# Reshaping a minibinder for a PadR family regulator

The target was a PadR family transcriptional regulator from Bifidobacterium. Its binding site combined a helical surface bearing tyrosines and glycines with neighboring strands and loops carrying basic side chains.

Target sequence: MSDSALHEPKWPALWVRAAMRTAILACLEAGPLHGYAIALALEGIGFGRPKGGSLYPILEELKMAGSVVDEWEQSDGGPGRRVYRLTADGRKRLKCERGQWRELADSLASAGMTGNGANQPSNAVIQAASTSSASTAAD

Starting binder, 87 residues: SPTPEQKELMRRILEKQRDFFKKHGILEEFKEFEEKLVKQFKKVKAEDAEAYLEQAIFAAGDFTLANVSLSSEQFSEFMNSLDELMD

Folding the sequences together gives this model.
Amino acid sequence: MSDSALHEPKWPALWVRAAMRTAILACLEAGPLHGYAIALALEGIGFGRPKGGSLYPILEELKMAGSVVDEWEQSDGGPGRRVYRLTADGRKRLKCERGQWRELADSLASAGMTGNGANQPSNAVIQAASTSSASTAAD
Amino acid sequence: SPTPEQKELMRRILEKQRDFFKKHGILEEFKEFEEKLVKQFKKVKAEDAEAYLEQAIFAAGDFTLANVSLSSEQFSEFMNSLDELMD
Repeated sequence: MSDSALHEPKWPALWVRAAMRTAILACLEAGPLHGYAIALALEGIGFGRPKGGSLYPILEELKMAGSVVDEWEQSDGGPGRRVYRLTADGRKRLKCERGQWRELADSLASAGMTGNGANQPSNAVIQAASTSSASTAAD
Repeated sequence: SPTPEQKELMRRILEKQRDFFKKHGILEEFKEFEEKLVKQFKKVKAEDAEAYLEQAIFAAGDFTLANVSLSSEQFSEFMNSLDELMD
């Protein structure tokens, strides 16, 4: 896999910004990571590699929301690192948000289908928006 | 080993960190942290040096959060100033 390919975001900037919190939670699902490792994991899923000035405010927001915790981890060969881990609430949030993002993607795909040309796009769009995107994103 | 240009970039990053931690009264606490960063940096290959410098900036963020009480704005200003050196 080319290093240059991994450095560019795969997704549009607005999509990355909208999904960044869910993506960070997803990167932590397999185990705790320090900030730079999170940045690398985000790059690996097409979100680009955020700089510390961008990433740490979002991590603080997730911590204040109770979705992650952090602890200091000492290292033998280098400086200590702050390691982030999902809480139980964070795992629950991740599961919920994955479902919601999947529903959003399915809704967008369905709204574009024109099997017989006489669809009801306003009903489909209204129904999809009411079930998936606006009220369940924790706003 | 890092190139002379990469060593100068590391020096500039460390200088900004030292100035910041001196201003916040924790320069002594930072010295041990700095020594670990420098020791590892000397061992990296030139092809890995920029990735290591990026890691060092993140490590400074971690150290800052553990040792300094800052507003979100102050923290963001510090981190952005380090990120800008990589540009």

All structures and outcomes here were predicted computationally, and none was checked by experiment.

Initially, the binder's second helix lay against the target loop around P79, its third ran from target Y36 toward W72, and its fourth met target K51 and Y56. Each variant made replacements in the parent sequence, meaning the best binder so far.

## L to W at position 65, S to N at position 76

This variant's affinity was estimated to be higher than that of the starting sequence, and both replacements were carried forward. Binder L65 had touched target Y56 and R82, whereas W65 lay against D70, W72 and R82, where its broad ring plausibly covered the strands better. Binder N76 also settled against target P57, so either replacement could have helped.

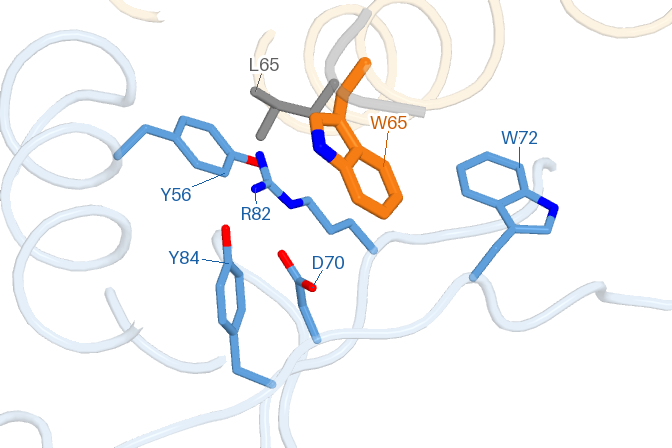
L to W at position 65, with the old side chain gray, the new one orange, and target Y56, D70, W72 and R82 blue. In every panel, a dashed line is a polar contact in that particular model; some don't hold up in repeat predictions, and the text doesn't count them.

## F to A at position 63, F to Y at position 75

The modeled complex suggested that this pair greatly loosened binding. Binder Y75 still met target Y56, and position 63 still only grazed target W72, but binder W65 lost its W72 contact. Removing a supporting ring or burying a hydroxyl may have been costly.

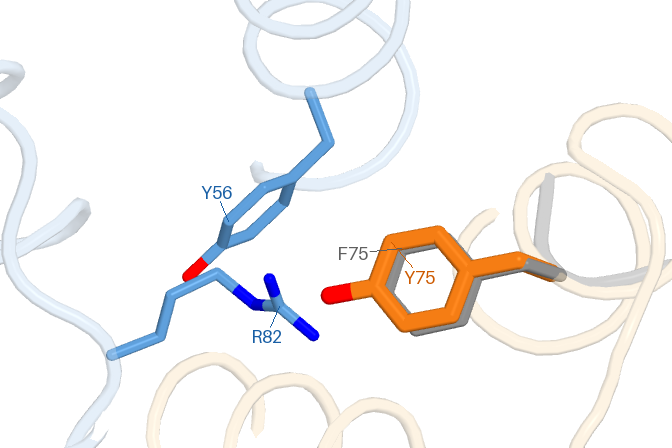
F to Y at position 75, beside target Y56 and R82.

## Q to E at position 55, M to Q at position 86

With these replacements, the predicted complex appeared about as stable as before, and the parent sequence stayed. Binder E55 kept the contact with target Y36 and added a salt bridge to R81, while binder Q86 only brushed target K51. Stripping water from charges can cancel what pairing them earns, as perhaps happened here.

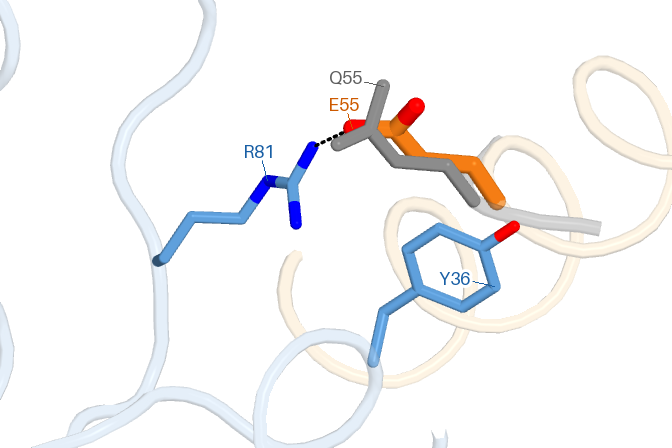
Q to E at position 55, beside target Y36 and R81.

## E to L at position 54, Q to F at position 55, N to D at position 80

I read this prediction as a large loss for binding. Binder F55 spread over target H34, Y36, P79 and R81, but binder L54 gave up the salt bridge to target R49 and the hydrogen bond to H7. Binder D80 stayed marginal. Extra nonpolar contact apparently could not repay the lost polar pairing.

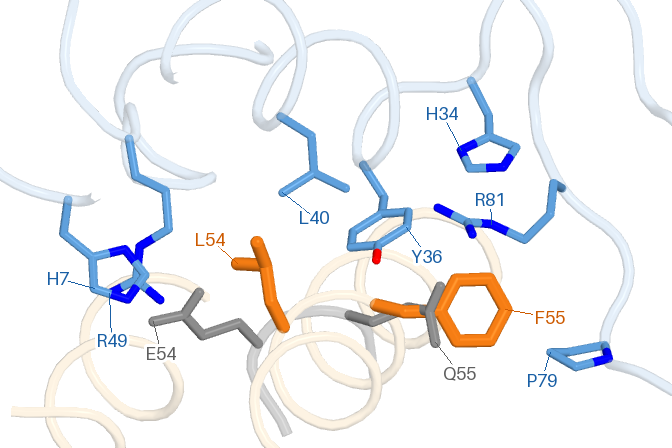
Q to F at position 55 and E to L at position 54, among target Y36, R49 and R81.

## D to N at position 62, A to L at position 66

Estimated affinity fell far below that of the parent sequence. Binder D62 had hydrogen-bonded to target Y56 and the R82 backbone; N62 merely rested against Y56. Binder position 66 traded target W72 for R82. The lost bonds were a likely cause, though leucine's bulk may also have mattered.

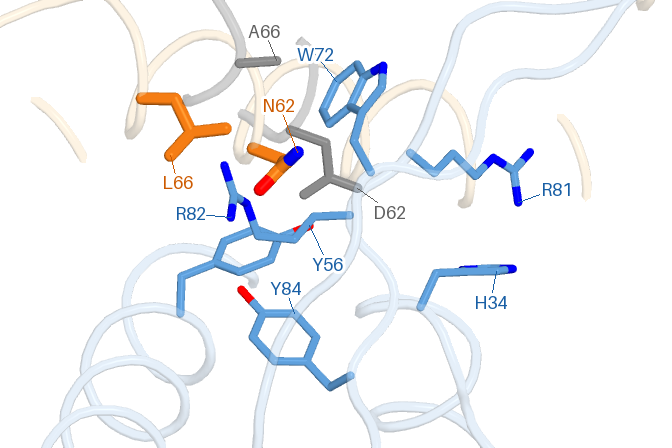
D to N at position 62 and A to L at position 66, near target Y56, W72, R81 and R82.

## E to D at position 54, F to H at position 75, N to H at position 80

The model pointed to looser binding. Binder D54, shorter than glutamate, lost the salt bridge to target R49, suggesting that reach mattered as well as charge. Binder H75 offered target Y56 a more polar ring, and binder H80 gained contact with target G53.

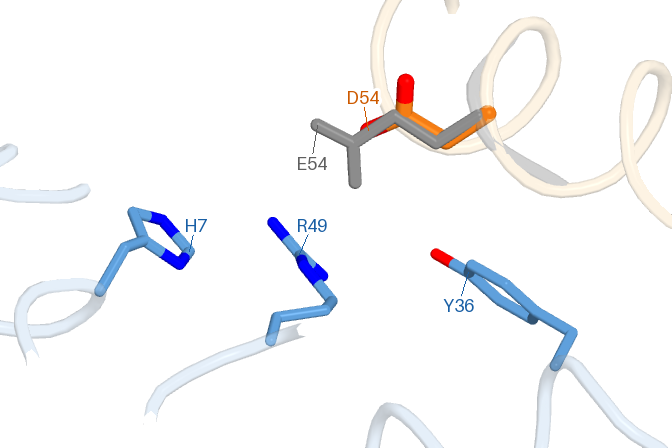
E to D at position 54, with target H7, Y36 and R49.

## Q to E at position 55, A to V at position 59, M to Q at position 86

Carrying these replacements, the modeled complex appeared more stable, and all three entered the parent sequence. Binder E55 again paired with target R81, and binder V59 rested on target P79 and R81, which alanine had scarcely reached. Since the other two replacements together had been neutral, valine made the difference in this background, probably by filling a gap.

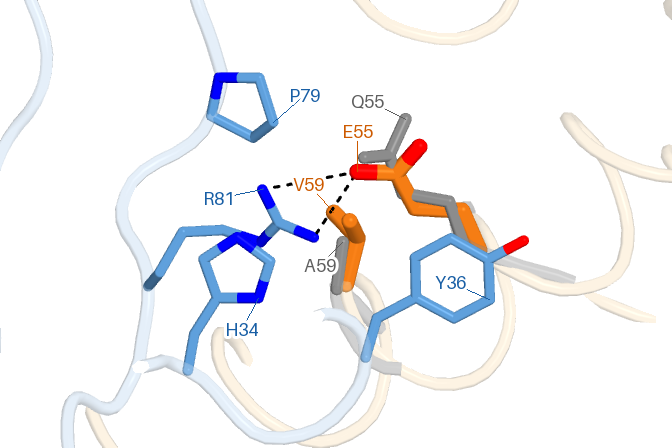
Q to E at position 55 and A to V at position 59, with target Y36, P79 and R81.

## W to Q at position 65, Q to E at position 86

As I saw it, this was a predicted loss for binding. Binder Q65 hydrogen-bonded to target R82 but surrendered tryptophan's coverage of D70, E71 and W72. Binder position 86 remained peripheral, making the missing ring the likelier cause.

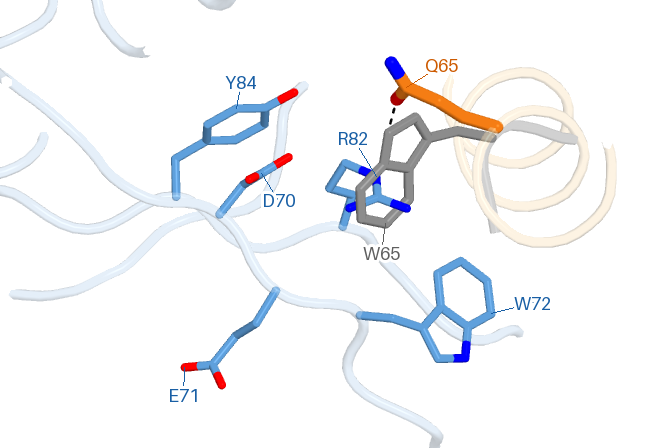
W to Q at position 65, facing target D70, E71, W72 and R82.

## F to I at position 63, W to E at position 65

This variant's affinity was estimated to be far lower than that of the parent sequence. Binder E65 formed a salt bridge with target R82, and binder I63 reached target P79. Neither seemed to make up for uncovering the target strand around W72.

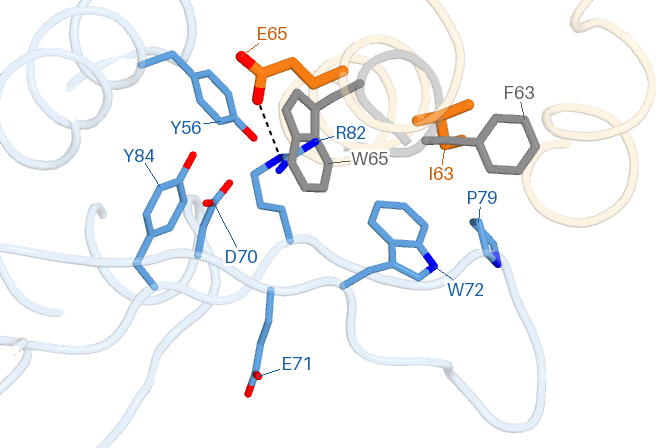
W to E at position 65 and F to I at position 63, near target W72, P79 and R82.

## E to R at position 55, F to N at position 58

Modeling suggested much looser binding and could not place the binder reliably, leaving the new contacts unknown. Binder E55 had paired with target R81, which arginine might repel. Binder F58 had covered target G35, Y36, K51, G52 and Y56, a surface probably ill suited to small, polar asparagine.

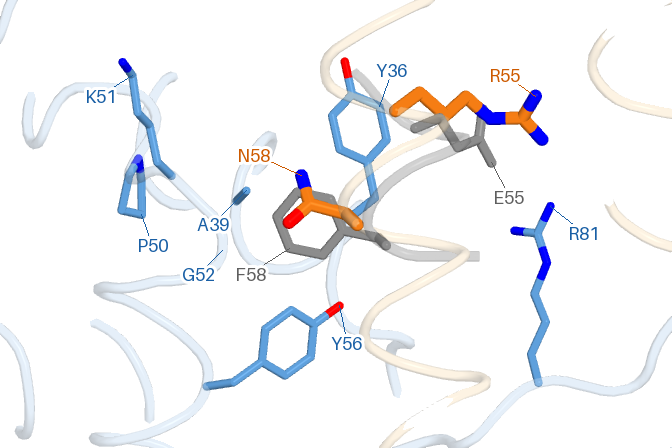
F to N at position 58 and E to R at position 55, with target Y36, Y56 and R81.

## E to D at position 54, D to Y at position 62, D to E at position 83

The predicted complex appeared far less stable, and its arrangement was uncertain. The original acids had bonded to target R49, Y56 and R81 and to the backbones of R82 and G53. Such bonds depend on geometry, so altered reach or tyrosine's bulk could have disrupted them.

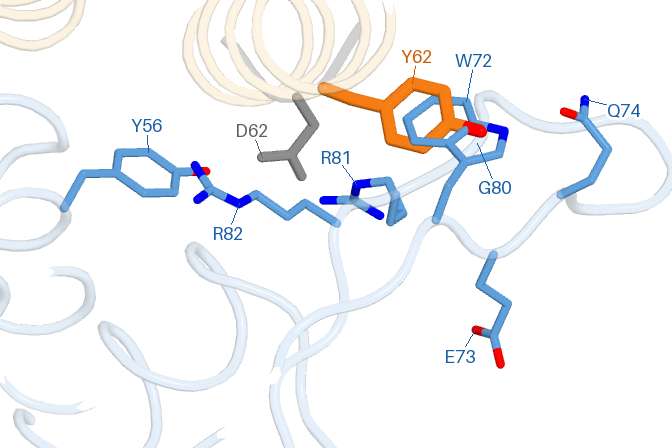
D to Y at position 62, laid onto the earlier pose beside target Y56, W72, R81 and R82.

## V to T at position 59, W to L at position 65

I took the computed result as a large loss for binding. Binder L65 returned to target Y56 and R82, abandoning D70, E71 and W72. Binder T59, similar to valine in shape but polar, kept target P79 and lost R81. Both retreats may have contributed.

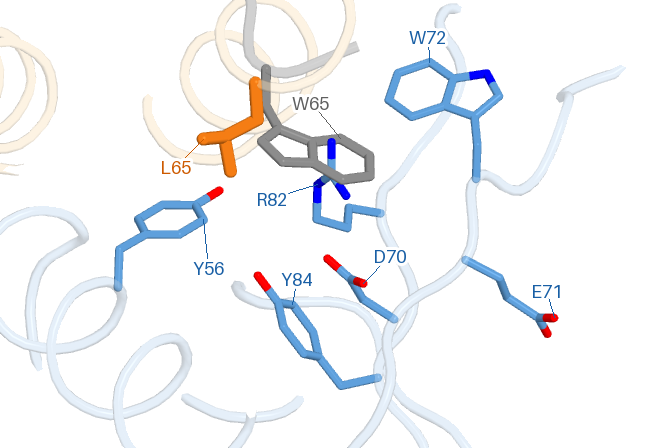
W to L at position 65, among target Y56, D70, W72 and R82.

## E to M at position 54, F to L at position 58, V to A at position 59

Affinity was estimated to be much lower than for the parent sequence. In a shifted pose, binder M54 lacked the salt bridge to target R49, binder L58 retained only target G52 and Y56, and binder A59 made no lasting contact. The damage could not be assigned to one replacement.

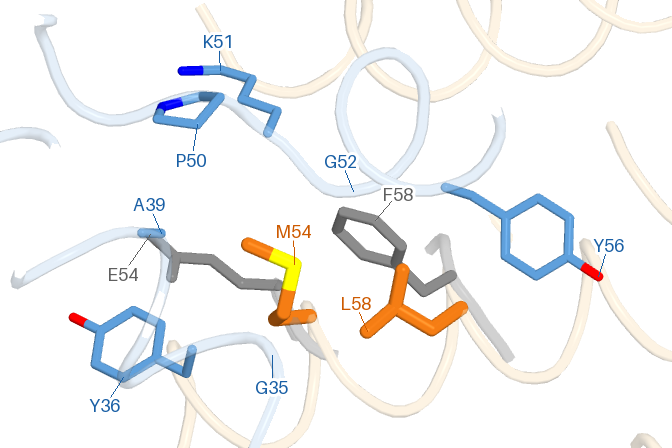
F to L at position 58 and E to M at position 54, with the old binder laid onto the new pose near target Y36, K51, G52 and Y56.

## F to A at position 58, D to L at position 83

The model indicated greatly weakened binding, with no dependable placement of the binder. Alanine removed the ring that had contacted target Y36 and Y56, while a leucine side chain could not reproduce aspartate's hydrogen bond to the target G53 backbone. Either change might have removed an anchor.

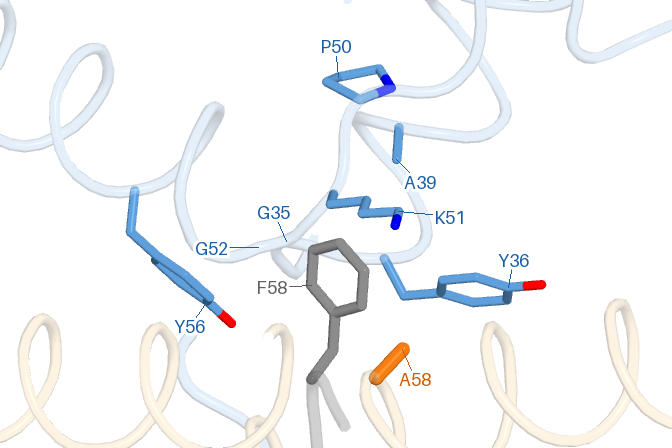
F to A at position 58, laid onto the earlier pose beside target G35, Y36, G52 and Y56.

## F to Q at position 33, A to E at position 51

With this pair, the predicted complex appeared more stable, and the variant became the parent sequence. Direct contacts did not explain why: binder Q33 had no persistent partner, and binder E51 only skimmed target Y36 and R49. The effect may have been indirect, as binder Q40 gained contacts with target P79 and the G80 backbone, and binder K43 with target G78.

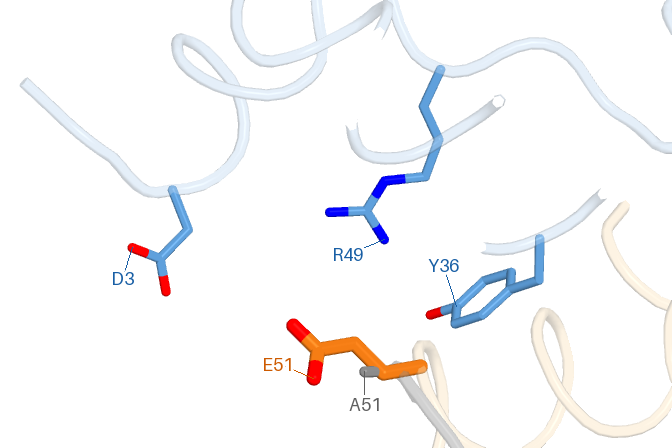
A to E at position 51, near target D3, Y36 and R49.

## K to Y at position 43, E to D at position 55

To my eye, this prediction was a large loss for binding. Binder Y43 lost lysine's hold on target G78 and P79, and binder D55 left target Y36 and R81 to pair with R49. Keeping the negative charge apparently did not preserve glutamate's role.

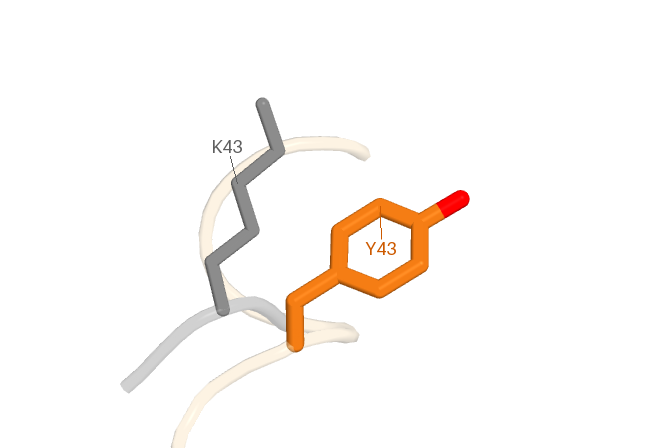
K to Y at position 43, with the old binder laid onto the new pose and no target residue near enough to draw.

## K to R at position 43, E to W at position 54, F to L at position 63

Estimated affinity was far below that of the parent sequence, and no trustworthy pose emerged. Tryptophan could not replace binder E54's salt bridge to target R49, but the other replacements could also have been responsible.

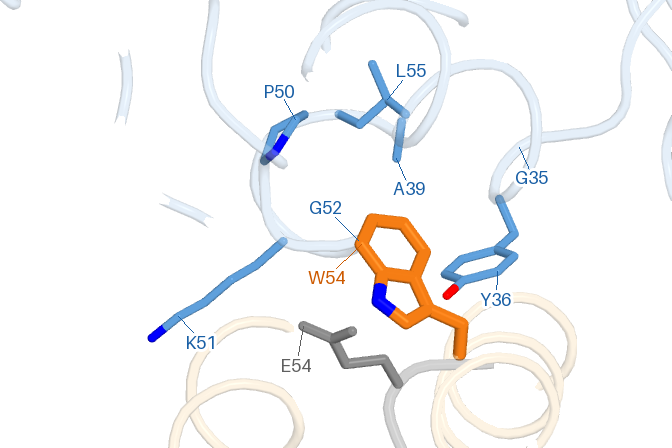
E to W at position 54, with target Y36, A39, K51 and L55.

## V to L at position 59, W to L at position 65

The modeled complex suggested looser binding. Binder L65 again left the target strand around W72, while binder L59 touched target P79 and R81. The setback was milder than with threonine at position 59, perhaps reflecting a nonpolar preference, although the parent sequences differed.

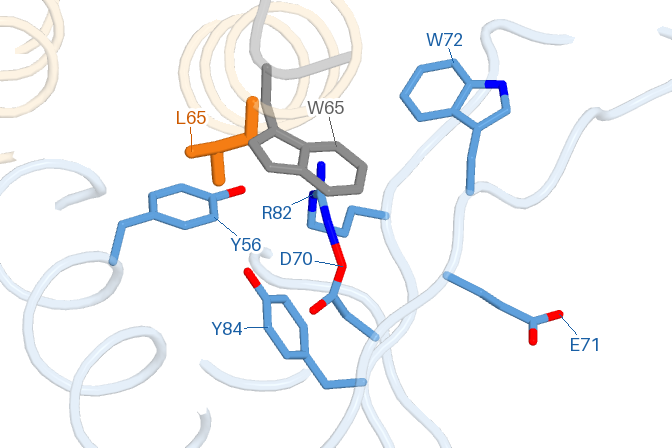
W to L at position 65, beside target D70, E71, W72 and R82.

## K to R at position 45, E to K at position 51, M to G at position 79

Carrying these replacements, the computed complex appeared far less stable, and the pose shifted. Binder G79 lost methionine's contacts with target G52 and Y56 and may have weakened its own helix. The binder's new K51 touched target Y36 but brought positive charge near target R49, while binder R45 found no steady partner.

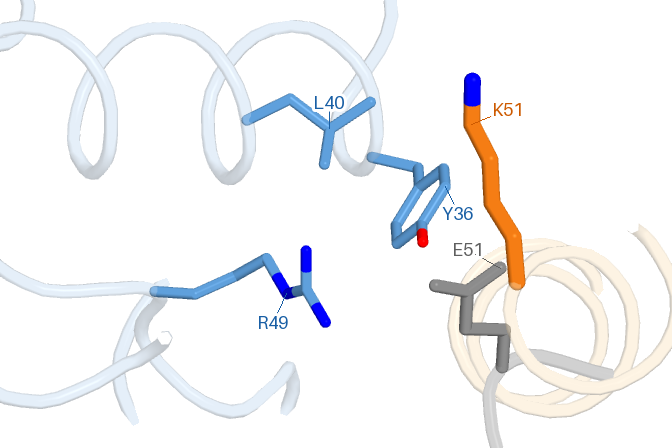
E to K at position 51, near target Y36, L40 and R49.

## The resulting design

The best design was the variant that introduced Q33 and E51, having inherited E55, V59, W65, N76 and Q86. It was predicted to bind far better than the starting binder, with a confidently modeled interface.

Final sequence: SPTPEQKELMRRILEKQRDFFKKHGILEEFKEQEEKLVKQFKKVKAEDAEEYLEEAIFVAGDFTWANVSLSSEQFNEFMNSLDELQD

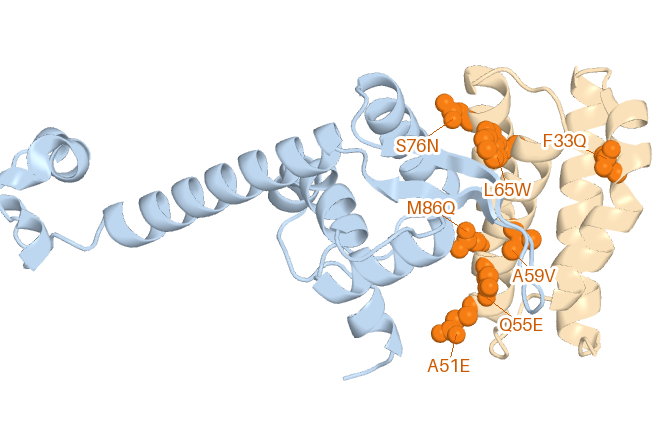
The whole final complex, with the target pale blue, the binder pale orange, and side chains that differ from the start as orange spheres.

## What the predictions favored

Because replacements came in groups, most single-position preferences remained inferences. On the binder's third helix, the predictions favored large aromatic rings: F58 against target Y36, Y56 and nearby glycines, and W65 across the strands at target W72 and R82. A compact nonpolar valine at position 59 suited target P79.

They also favored acids of suitable reach: binder E54 for target R49, binder E55 for target R81, and the shorter binder D62 for target Y56 and the R82 backbone. On the flanks, binder F75 and M79 gave target Y56 nonpolar cover, binder D83 and D87 met target K51, and binder Q40 and K43 held the target loop around P79.

The predictions argued against shrinking the aromatic anchors, shortening or neutralizing the third helix's paired acids, and placing glycine at binder position 79. Every variant replacing binder F63 also fared poorly, despite its slight target contact. New salt bridges or wider contact alone did not ensure a predicted gain; the variants that improved kept binder E54, F58 and D62 and built around them.